The target is a TF-B3 domain-containing protein from Malvaceae.

Target sequence: MTKAIVSKQLKTTDIEKRLTIPSKSLKYFPPLDGNHVVQFKARDESGHHWKFQIYTRKGKRYLKPVLTKGWREFVCTKELTIGDKVEFYMEEKEQGEAMYSVRVFRAVRIFGRIVAYVLDHKSS

Starting nanobody, numbered sequentially along the chain: QVQLVESGGGLVQAGGSLRLSCAASGSTSSLFIWGWYRQAPGKQRELVAAILPDGRPMYADSVKGRFTISRDNAKNTVYLQMNSLKPGDTAVYYCNLLLTEYGRRRNYWGQGTQVTVSS

Predicted structure:
């Protein structure tokens, strides 16, 4: 696990609705195989497992994959805010299933500008 | 734990210069940002300058071109060179170190050093 398959600084829509992810990242997730949805599991930095759903719209000139189910719960539980960053990683397969991990980074602001990110570890 | 010790404050005539130093004892290998803050009588504490882990400095508009923040990582020390001082720079100056330790942010503060600029 040396490089994030998704790395996103969160915008208003990501916090309030759904996480938009780059179309090029779809290749790292389970194949859609003609469907509009695929699910995956990700373990967070505290060891908690999350189930997310990727959705793509059919018939569009360009794809806009988004995380839908599971994302709002994650945002609320982690208390994510605009400017924070999330990263997803692909782990080794276990028992034939792909497993992922997710990390949360909190923005550090100086004079109103984001200047660094601090990994949010289990602090308890 | 981290303890911060400031030095270099004093009385200086307007137009003069001072150099503040702040040395940290005890440290972590975590991401960190140094800052200098000041608080004048009857006013809120304000950030004056910061230096990022990659060495980039940032300044309040009121001190740009007059103040320079720098650091010496080997000595765990941050400096504030203050030139062209004005009476409005009179304040207690505080050193601040922002660290990350085990996924938590920690702010450490010095006790402050008085800078007084006479007209």
């Amino acid at each position: 696990m040396t490089k994030a398959i998704v790395s996103k600084q969160l915008k208003t829509t990501d916090i309030e609705k759904r996480l938009t992810i780059p179309s090029k990242s779809l290749k790292y997730f389970p194949p859609l195989d003609g469907n509009h949805v695929v699910q995956f599991k990700a373990r967070d930095e505290s060891g908690h497992h999350w189930k997310f759903q990727i959705y793509t719209r059919k018939g569009k000139r360009y794809l806009k994959p988004v995380l839908t189910k599971g994302w709002r719960e994650f945002v609320c539980t982690k208390e994510l805010t605009i400017g924070d960053k999330v990263e997803f990683y692909m782990e080794e397969k276990e028992q034939g299933e792909a497993m992922y991990s997710v990390r949360v980074f909190r923005a550090v602001r100086i004079f109103g500008r984001i200047v660094a990110y601090v990994l949010d570890h289990k602090s308890s | 734990q981290v303890q911060l010790v400031e030095s270099g404050g004093g009385l200086v005539q307007a137009g003069g210069s001072l150099r503040l130093s702040c040395a940290a004892s005890g440290s972590t290998s975590s991401l960190f940002i140094w800052g200098w803050y000041r608080q004048a009588p009857g006013k809120q504490r304000e950030l004056v300058a910061a230096i990022l882990p990659d060495g980039r400095p940032m300044y309040a508009d009121s001190v740009k071109g007059r103040f320079t923040i720098s650091r010496d990582n080997a000595k765990n020390t941050v400096y504030l060179q203050m030139n062209s001082l004005k009476p409005g720079d009179t304040a207690v100056y505080y050193c601040n170190l922002l660290l990350t330790e085990y996924g938590r942010r920690r702010n450490y503060w010095g006790q402050g050093t008085q800078v007084t600029v006479s007209s």

None of these binders was made or tested; all structures and binding effects are predictions.

## Mutant 1

True or false: Y102D strengthens predicted binding to the target.

False; predicted binding is essentially unchanged. Y102, in the binder's CDR3 loop, only grazes target H121, and aspartate finds no lasting partner, so little seems lost or gained. The starting design remains the running best.

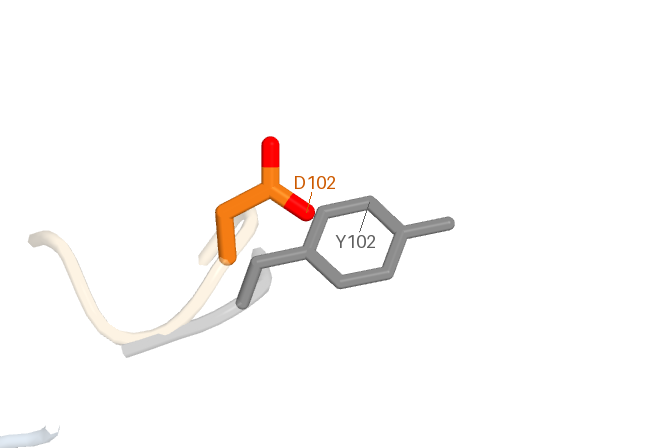
Y102D is shown with the old side chain gray and the new one orange; target residues, blue in close-ups, are too distant to appear here. Dashes in these pictures mark polar contacts in a single prediction; the text goes by what most predictions agree on, which may be fewer bonds.

## Mutant 2

How is binding affected by R56E + T100A + Y102D + N107H?

Positively, in the prediction, and all four mutations enter the running best. In CDR2, the previously unengaged position 56 forms a salt bridge with target R113. In CDR3, A100 keeps threonine's contact with target V118, D102 skims target H121, position 107 stays free, and the unchanged R105 gains packing against target V108. Offering R113 an opposite charge is a plausible cause, though that mutation is not isolated.

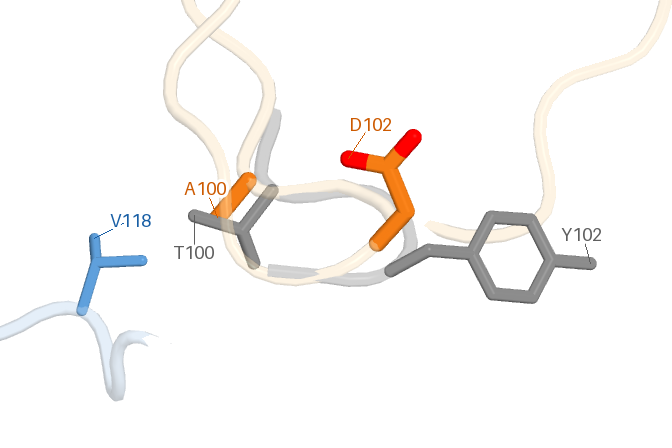
T100A and Y102D are shown with target V118.

## Mutant 3

Does the R105K mutant enhance binding to the target?

No, modelled binding is about the same, and R105 stays. Like arginine, lysine hydrogen-bonds to the backbone of target A107 and lies against V108 and V118. One long, positive side chain apparently substitutes for the other.

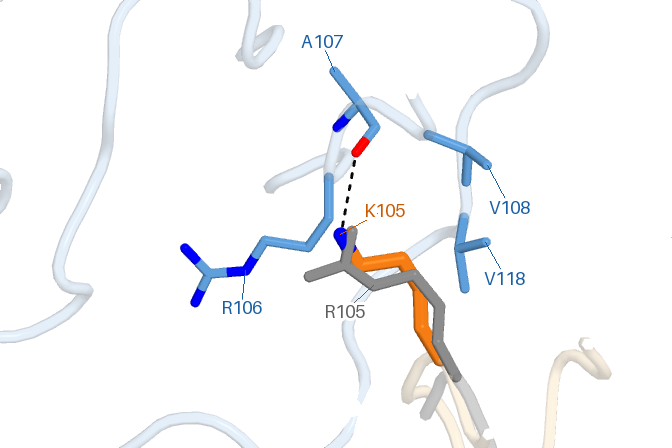
R105K is shown with target R106, A107, V108 and V118.

## Mutant 4

Does the binder bind the target better with E56Q + Y59F + L98F?

No, it is predicted to bind worse, so the running best stands. Neutral Q56 loses the salt bridge to target R113, while position 59 still brushes target F111. F98 presses on target V108, which leucine only grazed, but binder R105 loses its packing there. Either loss could outweigh the new contact.

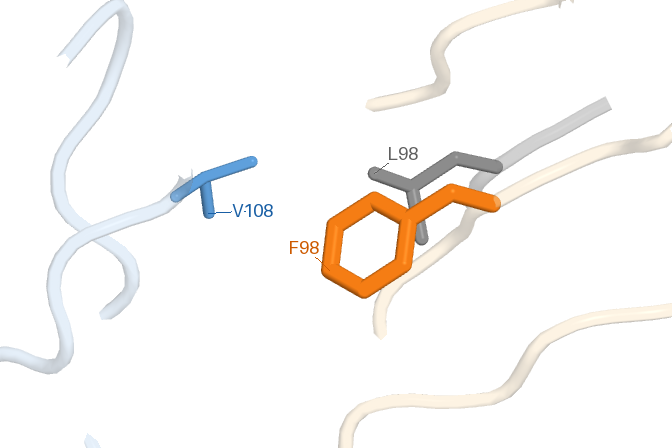
L98F is shown with target V108.

## Mutant 5

True or false: E56Q + R104I + R105L strengthens predicted binding.

False; computed binding hardly changes, and nothing is carried forward. Q56 gives up the bridge to target R113, and I104 loses a faint contact with target V118. L105 keeps the packing on target V108 and V118 without the hydrogen bond to A107. The contacts do not explain why these losses carry no net cost.

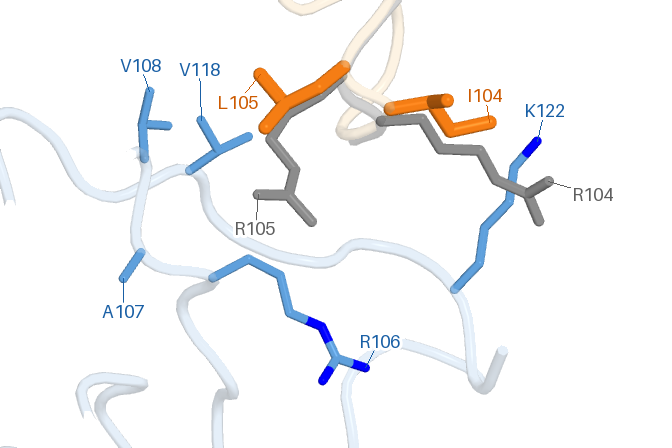
R104I and R105L are shown with target R106, A107, V108, V118 and K122.

## Mutant 6

How is binding affected by R105A?

Predicted binding improves, and A105 joins the running best. Alanine loses the hydrogen bond to target A107 and scarcely reaches V108 and V118, so contacts alone do not explain the gain. Perhaps a flexible, positive side chain is costly near target R106. That would fit lysine's tie, and leucine may have offset its companions' losses in the same way.

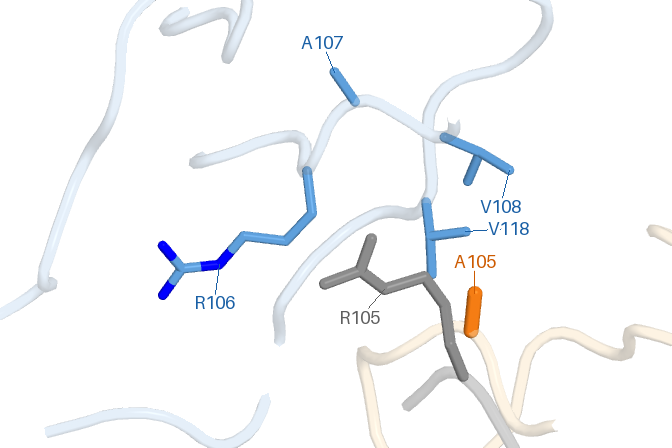
R105A is shown with target R106, A107, V108 and V118.

## Mutant 7

Does the S30N + L31I + P53A + D102G mutant enhance binding?

No, it reduces predicted binding and is dropped. In CDR1, I31 loses leucine's light contacts with target V108, A116 and V118, while G102 loses those with target H121 and K122. Positions 30 and 53 remain unengaged. Binder F32 gains packing on target A116 and V118, and binder L47 on target I110. Altered loop shape or flexibility may outweigh these gains.

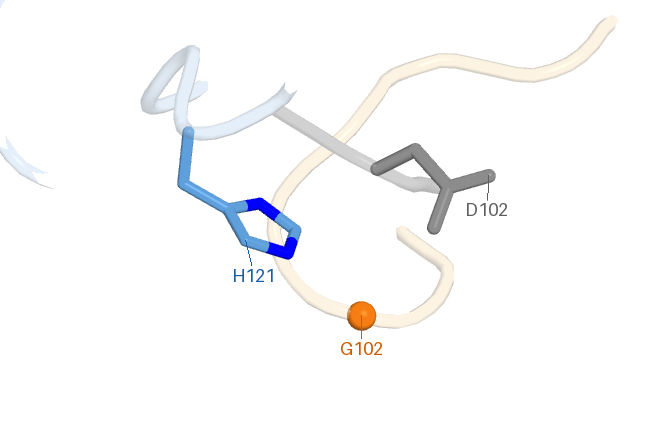
D102G is shown with target H121, with the old binder laid onto the new pose.

## Mutant 8

Does the binder bind better with I33V + E56L + Y59A?

No, modelled binding is worse, and the running best holds. V33, one carbon shorter than isoleucine, retains only marginal contact with target I110, and L56 cannot form the bridge to target R113. Position 59 still grazes target F111. A new salt bridge from binder D102 to target K122 apparently fails to compensate.

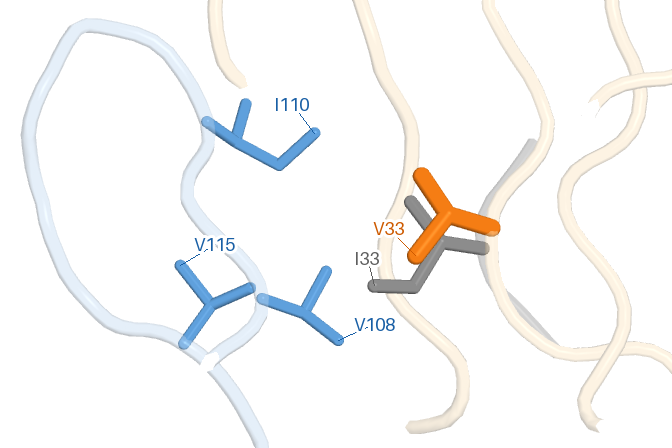
I33V is shown with target V108, I110 and V115.

## Mutant 9

True or false: L52F strengthens predicted binding.

False; predicted binding gets far weaker, so L52 stays. This CDR2 leucine rests against target V115, and with phenylalanine the binder cannot be placed reliably. Both residues are hydrophobic, which suggests that the larger, rigid ring does not fit.

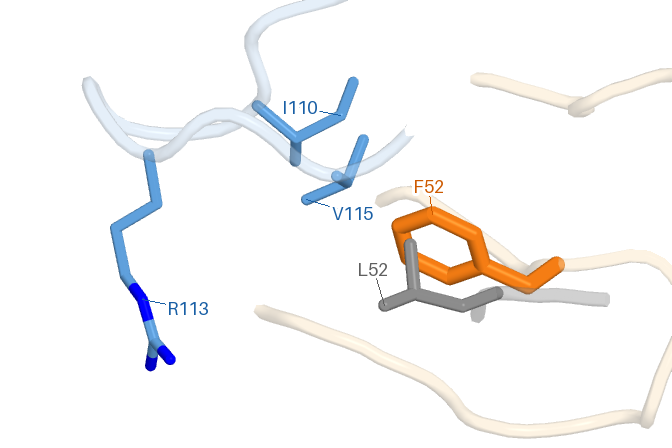
L52F is shown with target I110, R113 and V115.

## Mutant 10

How is binding affected by I33V + E56Q + D102Q + G103Y?

Negatively, by prediction, and the mutant is set aside. The binder loses I33's packing on target I110, the bridge to R113 and D102's light contacts. G103 lay lightly along target R106 and V118 through K122, whereas tyrosine settles on L119. The pose shifts, and binder A100 no longer packs against target V118. Bulk at 103 may contribute to that displacement.

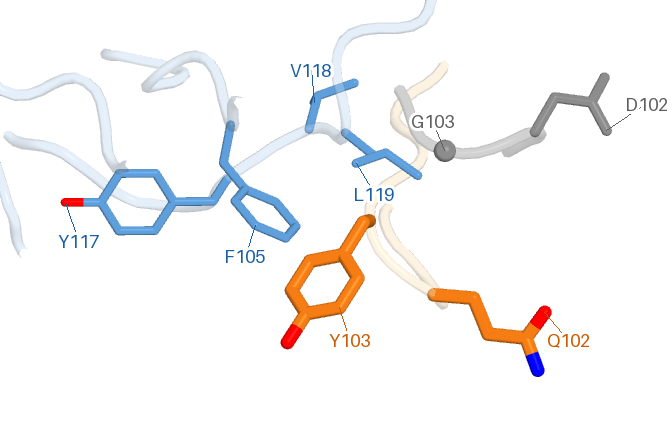
G103Y and D102Q are shown with target F105, Y117, V118 and L119, with the old binder laid onto the new pose.

## Mutant 11

Does the I33A + L52V + E56Q + G103P mutant enhance binding?

No, it greatly reduces computed binding and is not kept. No dependable pose emerges, so the new contacts are unknown. The mutations shorten the side chains that met target I110 and V115, remove the charge facing R113 and stiffen CDR3. Any of these could contribute.

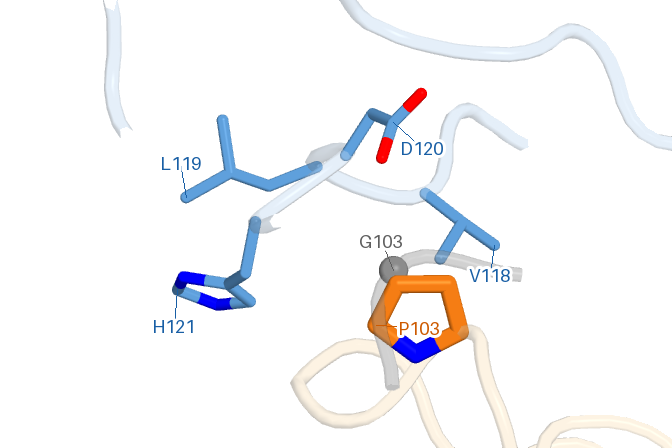
G103P is shown with target V118, L119, D120 and H121.

## Mutant 12

Does the binder bind better with D54S + L98I + A105W?

Yes, it is predicted to bind better and becomes the running best. Where alanine hardly reached the target, W105 spreads across R106, V108, A116, Y117 and V118 and hydrogen-bonds to the backbone of R106. Binder position 54 remains unengaged, and I98 keeps leucine's packing on target V108.

Binder R104 now bridges to target E79 and leans on R106, while binder A50 gains packing on target I110. Tryptophan, broad and uncharged, is the likeliest contributor, though it is not tried alone. Alanine's earlier gain therefore probably did not reflect a need for small size.

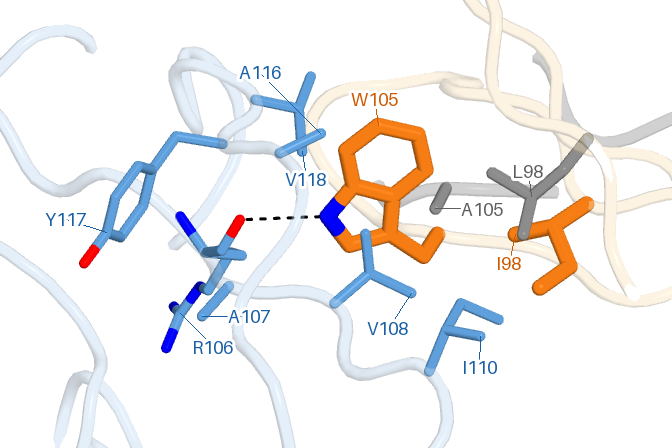
A105W and L98I are shown with target R106, A107, V108, I110, A116, Y117 and V118.

## Mutant 13

True or false: L52R + Y59M + G103Y strengthens predicted binding.

False; modelled binding is far weaker, and the running best is unchanged. With no reliable pose, the explanation is tentative. Arginine puts a charge where leucine met the hydrophobic target V115, and tyrosine may crowd the stretch from target V118 to H121. Binder Y59 had only slight contact with target F111.

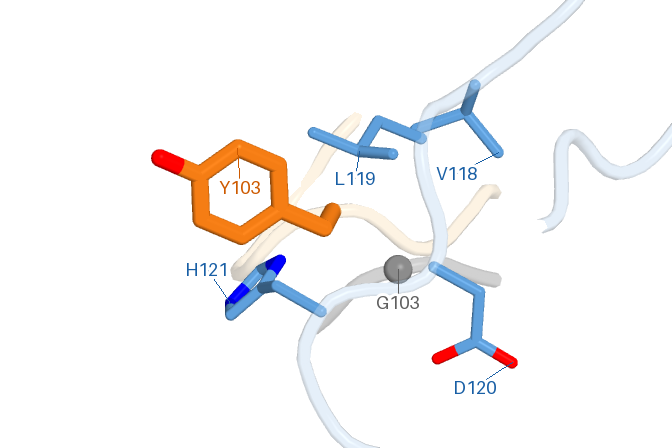
G103Y is shown with target V118 through H121, with the mutant laid onto the earlier design's pose.

## Mutant 14

How is binding affected by Y59N + D102S + R104I?

Very negatively, in the prediction, so none is kept. I104 forfeits salt bridges to target E79 and D120 and packing on R106, and merely brushes V118. Binder positions 59 and 102 stay peripheral. The lost bridges are the probable cause: R104I was tolerated in mutant 5, when arginine was not yet making them.

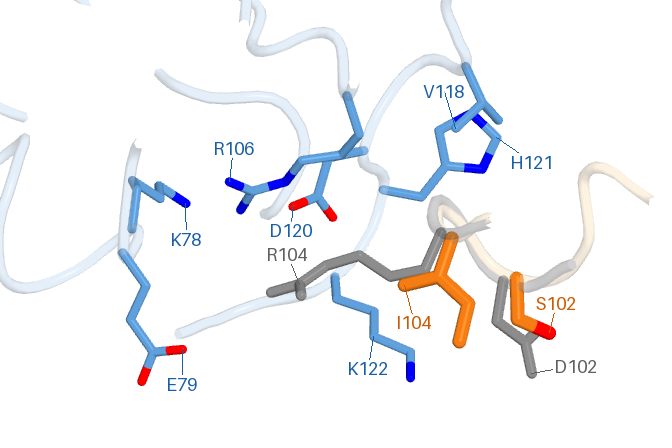
R104I and D102S are shown with target K78, E79, R106, V118, D120, H121 and K122.

## Mutant 15

Does the T28L + I33V + D102G + W105A mutant enhance binding?

No, predicted binding falls sharply, and the running best stays. A105 loses tryptophan's hydrogen bond and broad packing, while V33 keeps target I110 but loses V108. Position 28 stays free and 102 peripheral. Binder A50 and I98 also lose their packing, and R104 its bridge to target E79. W105 may support these other contacts, although the accompanying mutations could share the blame.

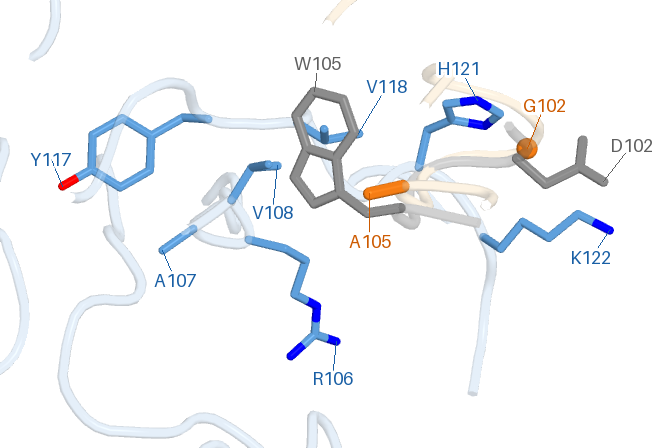
W105A and D102G are shown with target R106, A107, V108, Y117, V118, H121 and K122.

## The overall best

Mutant 12 is the overall best, with far better predicted binding than the start and a confidently modelled interface. It carries D54S + R56E + L98I + T100A + Y102D + R105W + N107H.

Its sequence: QVQLVESGGGLVQAGGSLRLSCAASGSTSSLFIWGWYRQAPGKQRELVAAILPSGEPMYADSVKGRFTISRDNAKNTVYLQMNSLKPGDTAVYYCNLILAEDGRWRHYWGQGTQVTVSS

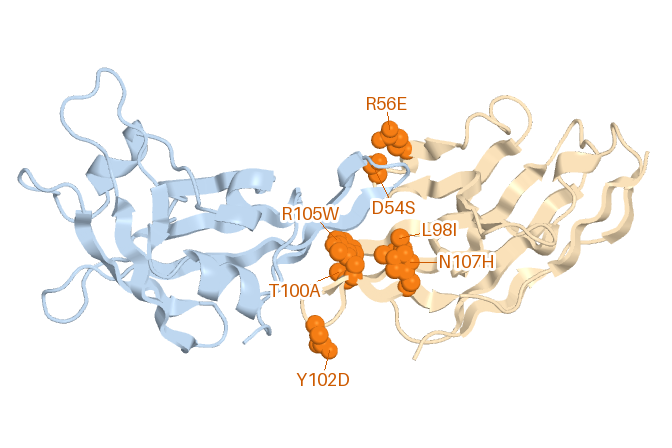
The whole complex is shown with the target pale blue, the binder pale orange and side chains that differ from the start as orange spheres.

## What this target wants

The predictions favor a binder that covers the target's hydrophobic strand residues with well-fitted nonpolar side chains. Binder I33, A50 and M58 meet target I110, and L52 meets V115. Binder I33 and I98 cover target V108, and A100 covers V118. Framework L47 and A60 join M58 around target F111. At binder position 105, the best design has tryptophan, which spans several target residues and adds a backbone hydrogen bond.

Around this patch, the predictions favor complementary charges: binder E56 for target R113, and binder R104 for target E79 and D120.

They argue most directly against phenylalanine at binder position 52. Less certainly, because the mutations came in groups, they disfavor other replacements of L52, a shorter side chain at 33, tyrosine or proline in place of G103, and giving up W105 or the established salt bridges.